# Minibinder substitutions against a Kitasatospora tyrosine-protein phosphatase

The target is a tyrosine-protein phosphatase from Kitasatospora.

Target sequence: MTDPTGRTAPVWPADTSGDAHRAWRVLPGIFAAGVRADAWDLPDRPTEVVCLSRTVPKVYDRSTRKIVRVHHRPFTYWESADPAGLLGELVEEIRDLAPGRQLVLHCTLGLDRTGAVALALLVRQGLTADQAVAAYRTRRVRLPALDALDVFLSYASRQALEASAGDVRQGAASCG

Starting minibinder: GNVLVELEYDEETMKANVVVYDEDGNVLARMEGVALDDVVDEINEYLDDDEEEELIDYLFDLVSR

Predicted complex (target, then binder):
């Protein structure tokens, strides 16, 4: 399979440092955004959210966009004994929810918690950590803050190690 | 509402020091080195609906500069 490197990649806004207002597509049917739903600029479809903030935002009541379902999944990684494991659980749940839906992941600004989850979804889809970061930066000038980024990197490292361990176990009972 | 939120933001780290005062000037909460994305969650218990919306808008403006 040959990468069509001679073609223009899909155009994503290059300067989006304040783009926490506007939703951006992480994967088909999965979008990342800040909390202000009326600024997401998404197709007029039934929209479900994965709310990563500790509390369900009061500003939902003031949005003109109808959110038909709220999946409240706080990603308070700084309080978790296993932040990378928590991230992994979120990734699997989001992947299970997404088929057939317009699903928006958000925290307050769409930067740290949302960014870590978006990056993890890209790795779960098959990108390396470096590829996920590169794809992320086509949409966001600012990476997540270092502590959120560290949680993502820990998740990505576990994914790489589990893939390697899975390959060895398929090889059989005895090491040779 | 009835609170004042004082926020000192460091653009390089994207972290802030936050102090929440009541209407009499008493400190209700104080935090150092909080990511801007987390500020609302950390102090939302002190905010009414209007104050939450105002703080969110302020934080978006900060990250857009």
């Amino acid at each position: 399979m040959t990468d069509p490197t001679g073609r223009t990649a899909p155009v994503w806004p290059a300067d989006t440092s304040g783009d926490a207002h506007r939703a951006w597509r992480v994967l088909p049917g999965i979008f990342a955004a800040g909390v202000r739903a009326d600024a997401w600029d998404l197709p007029d479809r039934p929209t479900e959210v994965v709310c990563l903030s500790r509390t369900v935002p009061k500003v939902y009541d003031r949005s003109t966009r109808k959110i038909v379902r709220v999946h409240h999944r706080p990603f308070t990684y700084w309080e978790s004994a296993d932040p990378a494991g928590l991230l992994g659980e979120l990734v699997e749940e989001i992947r299970d929810l997404a088929p057939g839906r317009q699903l928006v992941l958000h925290c307050t600004l769409g930067l740290d918690r949302t960014g870590a989850v978006a990056l993890a979804l890209l790795v779960r889809q098959g990108l390396t950590a470096d590829q996920a970061v590169a794809a992320y930066r086509t949409r966001r000038v600012r990476l997540p803050a270092l502590d959120a980024l560290d949680v993502f990197l820990s998740y990505a490292s576990r994914q790489a190690l589990e893939a390697s361990a899975g390959d060895v176990r398929q090889g059989a009972a005895s090491c040779g | 509402g009835n609170v004042l939120v004082e926020l000192e933001y460091d653009e390089e780290t994207m972290k802030a020091n936050v102090v929440v005062y009541d209407e009499d000037g008493n400190v209700l909460a104080r935090m150092e080195g909080v990511a801007l994305d987390d500020v609302v969650d950390e102090i939302n218990e002190y905010l009414d609906d209007d104050e939450e919306e105002e703080l969110i808008d302020y934080l978006f403006d900060l990250v857009s500069r």

Every structure and binding outcome here is computed, and none comes from an experiment.

## Step 1: D41Y

Is the binder substitution D41Y likely to hurt the interaction? Yes, it is predicted to hurt badly compared with the parent, the best design so far, which is kept.

Binder D41 lies against target S53 and R54, hydrogen-bonds to the R54 backbone and forms a salt bridge with R113. With tyrosine, no reliable complex emerges, plausibly because a bulky, neutral ring cannot replace a compact carboxylate.

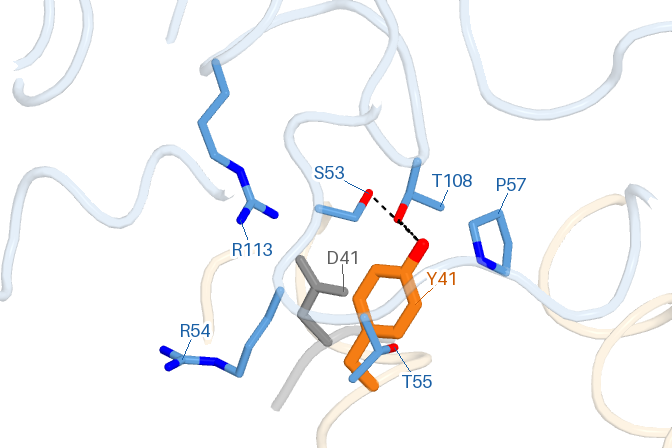
D41Y near target S53, R54 and R113, with the old side chain gray, the new one orange and target residues blue. These views use one predicted model apiece and draw its polar contacts as dashes; the text follows the consensus of the predictions, so the two can differ.

## Step 2: K15L+D37R+V40S+E52N

Does K15L+D37R+V40S+E52N favor binding or disfavor it? It strongly disfavors predicted binding, so the parent stays.

The parent's D37 nestles against target C107, L109 and D112 and pairs with R113. An arginine there could be crowded and repelled by R113. However, the variant cannot be placed with confidence, and the other substitutions may share the blame.

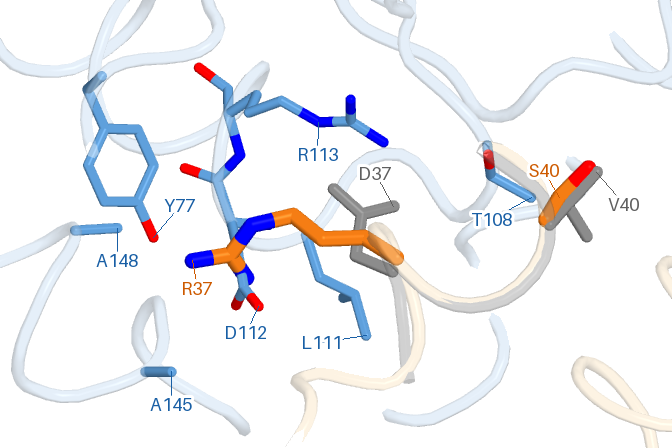
D37R and V40S, laid onto the parent's pose, near target T108, D112 and R113.

## Step 3: K15Q+D41T+E52N

Should K15Q+D41T+E52N go into affinity maturation? No; it seems to undermine modelled binding severely and is dropped.

In the parent, K15 pairs with target D147, D41 pairs with target R113, and E52 hydrogen-bonds to the target backbone at K58 and V59. All three charges disappear, and the variant's position becomes uncertain. Losing D41 is a reasonable suspect, though its effect is not isolated.

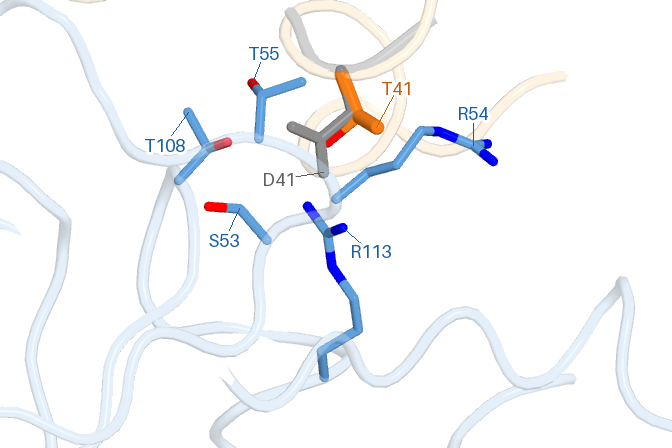
D41T, laid onto the parent's pose, near target S53, R54 and R113.

## Step 4: K15Y

What happens to binding with K15Y? It is predicted to be roughly unchanged, and the parent is retained.

The salt bridge to target D147 gives way to a hydrogen bond with that residue's backbone and packing against target A145. The exchange appears to be about even.

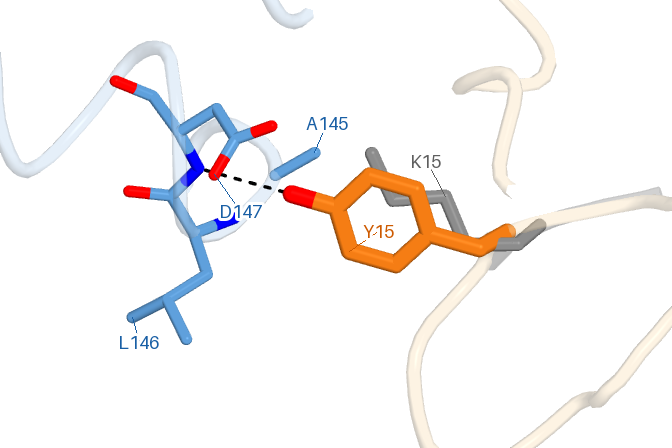
K15Y beside target A145, L146 and D147.

## Step 5: Y9D+V40T+D49Q+E52K

Up, down or flat: how does Y9D+V40T+D49Q+E52K affect binding? Down, by prediction, so the set is discarded.

The parent's Y9 hydrogen-bonds to target R142, its V40 touches target T108, and its D49 and E52 rest against target K58. The variant has no dependable bound arrangement, so the contacts cannot reveal which substitution matters.

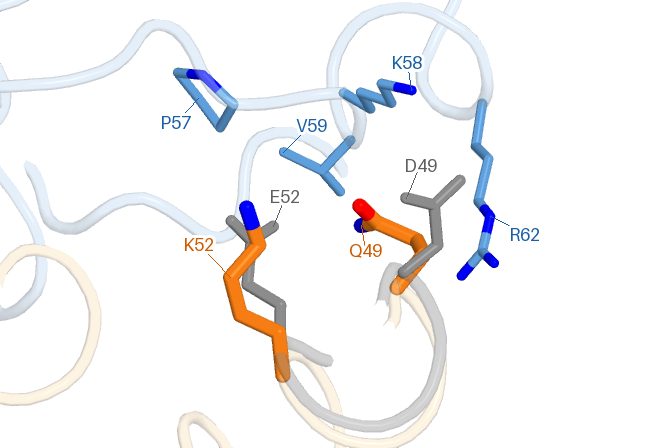
D49Q and E52K near target K58, V59 and R62.

## Step 6: D37E

Is D37E a better binder, a worse one or equivalent? A worse one in the model, so D37 stays.

Glutamate keeps the salt bridge to target R113, but its hydrogen bonds to the target backbone move from T108 and L109 to L111 and D112. Since the charge is the same, the extra length probably fits this pocket less well.

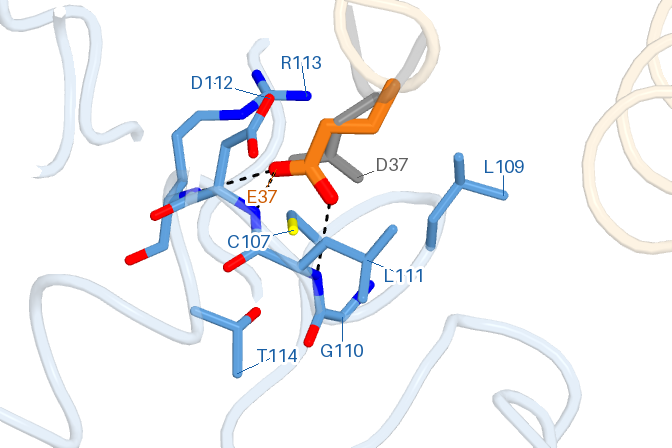
D37E among target C107, L109, L111, D112 and R113.

## Step 7: E42K

Is E42K likely to hurt the interaction? No, it is predicted to help, and the variant becomes the parent.

Binder E42 pairs with target R54 and hydrogen-bonds to W78, whereas lysine simply packs against W78. The binder also shifts: its L36 reaches target L109 and its D38 bonds to target Y77, while links to target T55 and R62 are lost. The benefit may come from this repositioning, since the local contacts do not explain it.

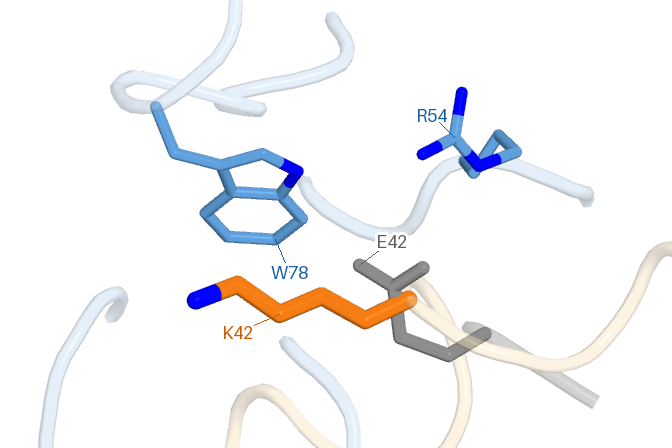
E42K beside target R54 and W78.

## Step 8: D41H+E53K+L59W

Does D41H+E53K+L59W favor binding or disfavor it? It heavily disfavors computed binding and is not kept.

The binder loses the acids that pair with target R113 and R36, and gains bulk where its L59 meets target L109. No trustworthy complex results. Any of these could contribute, although D41 is again involved.

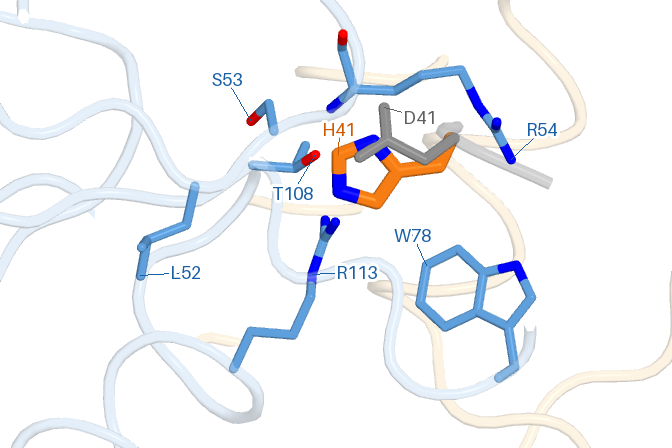
D41H, laid onto the parent's pose, near target R54, W78 and R113.

## Step 9: K15Y+N44D+F60Y

Should K15Y+N44D+F60Y go into affinity maturation? Yes; it seems to boost predicted binding, and all three substitutions carry forward.

Binder Y60 still lies against target H21, R36 and L109, while its hydroxyl adds hydrogen bonds to the backbone of V35, R36 and T108. Binder D44 forms a salt bridge with target R54, which asparagine only grazes. Binder Y15 trades a salt bridge for bonds to the target backbone at L146 and D147. K15Y alone is neutral in step 4, hinting that the other two matter more.

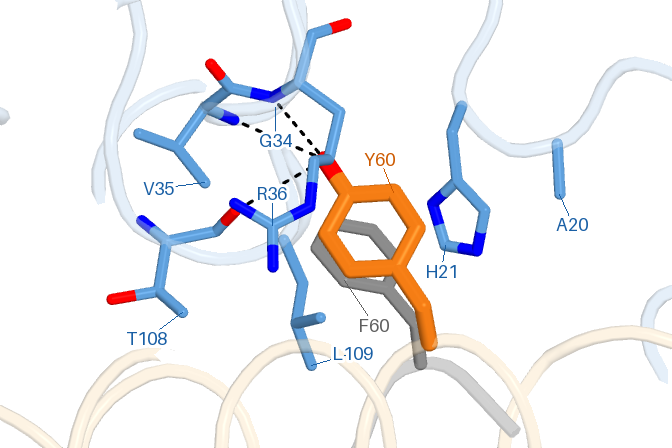
F60Y among target H21, V35, R36, T108 and L109.

## Step 10: D38I+K42I+I56Y

What happens to binding with D38I+K42I+I56Y? It is expected to get much weaker, so the parent stands.

Binder I38 cannot keep aspartate's hydrogen bond to target Y77 or its salt bridge to R113. Binder I42 loses contact with target W78, and binder Y56 leans on target T108 instead of R36. Weaker engagement of the target's Y77 and W78 is one possible cause.

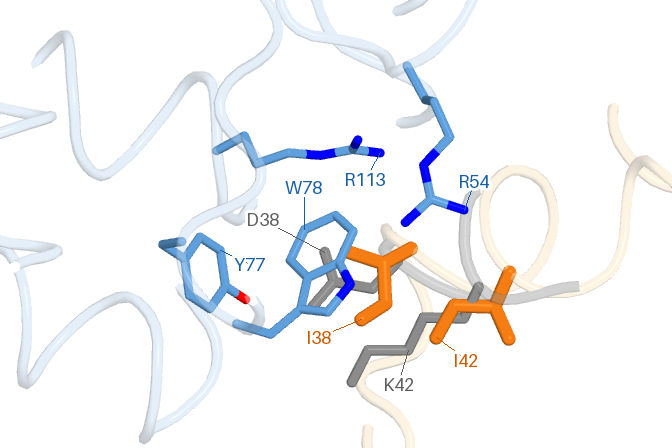
D38I and K42I near target R54, Y77, W78 and R113.

## Step 11: E52R

Up, down or flat: how does E52R affect binding? Up, according to the prediction, and R52 joins the parent.

Binder E52 by now hardly reaches target T55, while the longer arginine packs against it. Binder D44 also exchanges its salt bridge with target R54 for a hydrogen bond to T55. A closer fit around that threonine may outweigh the bonds lost elsewhere.

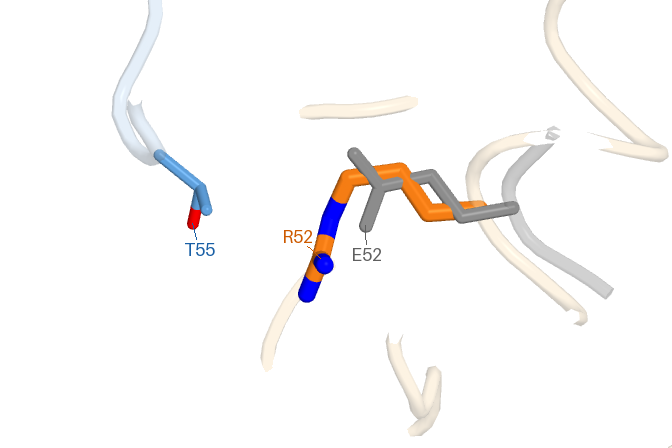
E52R beside target T55.

## Step 12: E23L+L36I+D38E+L59V

Is E23L+L36I+D38E+L59V a better binder, a worse one or equivalent? A better one by computation, and it becomes the parent.

Binder E38 keeps the hydrogen bond to target Y77 and adds packing against it, but loses the salt bridge to target R113. Binder I36 loosens contact with target L109, binder V59 maintains it, and binder L23 has no consistent partner. The contacts do not clearly explain the gain, and no single substitution can take the credit.

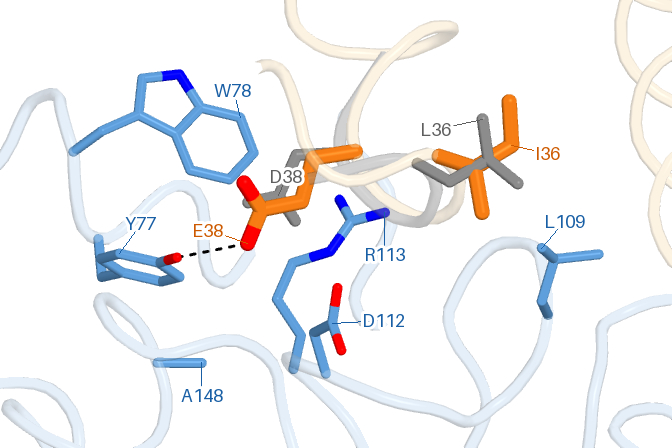
D38E and L36I near target Y77, W78, L109 and R113.

## Step 13: D37S

Is D37S likely to hurt the interaction? Yes, the predicted loss is large, and D37 is retained.

Aspartate accepts hydrogen bonds from the target backbone at L109, L111 and D112. Serine bonds to target D112 but gives up that backbone network. Backbone amides are good partners for an anion, which may explain why aspartate suits this site despite the nearby acid.

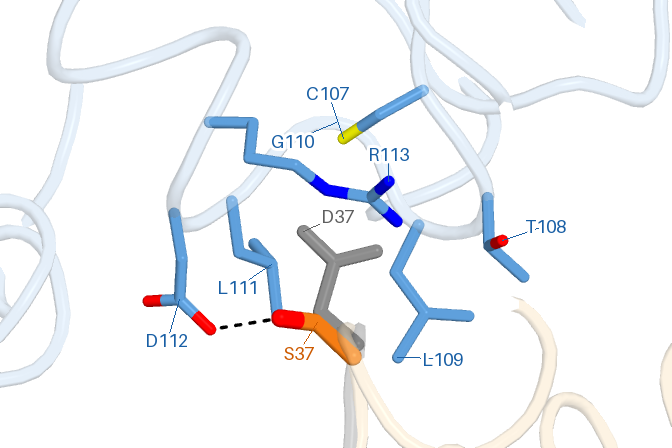
D37S among target L109, L111, D112 and R113.

## Step 14: D41S+K42L+R52E

Does D41S+K42L+R52E favor binding or disfavor it? It sharply disfavors modelled binding, leaving the parent in place.

Binder S41 keeps its hydrogen bonds to target R54, but the salt bridge to target R113 becomes a hydrogen bond. Binder L42 still touches target W78, and binder E52 bonds to target T55. The missing charge at position 41 and the reversal of step 11 are both plausible causes.

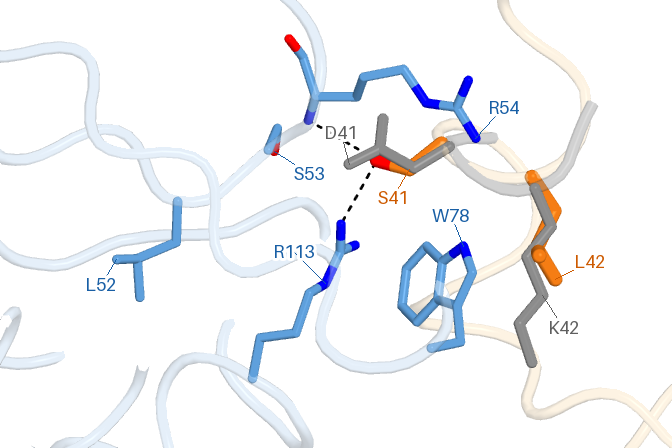
D41S and K42L near target R54, W78 and R113.

## Step 15: Y60W

Should Y60W go into affinity maturation? It is optional; predicted binding seems unaffected, and the parent keeps Y60.

Tryptophan gives up tyrosine's hydrogen bonds to the target backbone, but retains packing with target H21, R36 and L109 and reaches G34 and A39. Its broader ring may make up for the lost bonds.

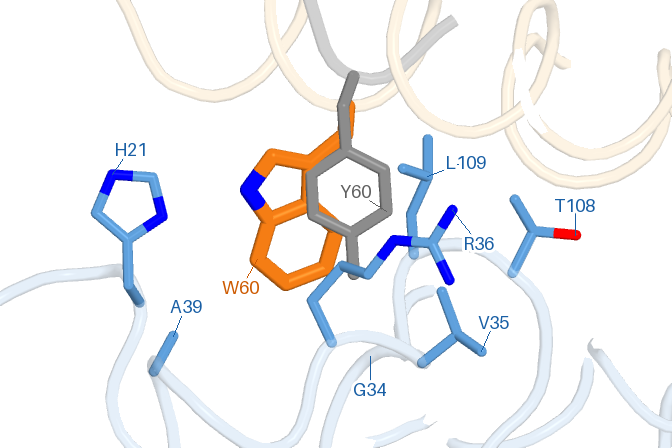
Y60W among target H21, G34, R36, A39 and L109.

## Step 16: A35S

What happens to binding with A35S? Nothing much in the prediction, so the parent stays.

Binder A35 only brushes target D112 and A145. Serine adds a hydrogen bond to D112, which perhaps does little more than replace bonds to water.

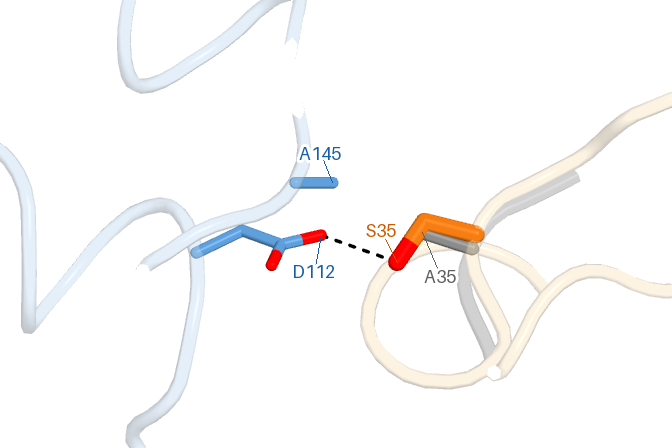
A35S beside target D112 and A145.

## The final design

The best design comes from step 12 and is predicted to bind far better than the start. It carries K15Y+E23L+L36I+D38E+E42K+N44D+E52R+L59V+F60Y.

Final sequence: GNVLVELEYDEETMYANVVVYDLDGNVLARMEGVAIDEVVDKIDEYLDDDEREELIDYVYDLVSR

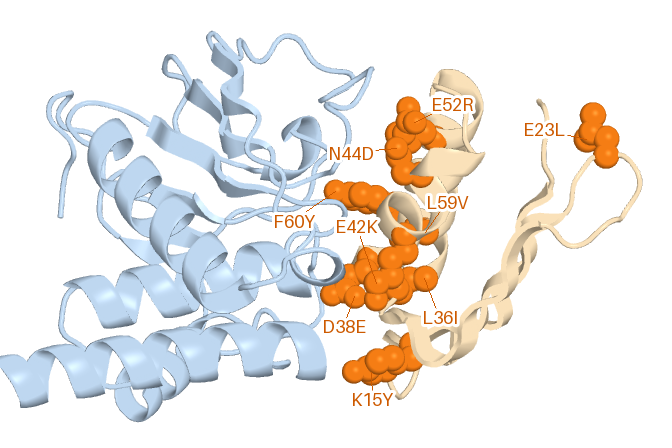
The final complex, with the target pale blue, the binder pale orange and side chains that differ from the start as orange spheres.

## What this target wants

The predictions favor aspartates at binder positions 37 and 41, on the first helix. D37 engages the target backbone around L109 to D112, and both glutamate and serine fare worse. D41 links target R54 and R113. Every variant replacing it does far worse, although only tyrosine is tested alone.

Around these anchors, the models prefer binder K42 against target W78 and binder R52 against target T55, each over glutamate. An aromatic residue suits binder position 60, with tyrosine and tryptophan about equal. Less directly, combined substitutions support acids at binder positions 38, 44 and 53, facing target Y77, T55 and R36 respectively. Aliphatic side chains at binder positions 56, 59 and 63 cover target T108 and L109 in the final model.

The predictions argue against resizing or neutralizing the two aspartates, and suggest caution with hydrophobic replacements at binder positions 38 and 42. They also discourage judging a design by one contact, since a new hydrogen bond can bring no gain and an improved design can lack a former salt bridge.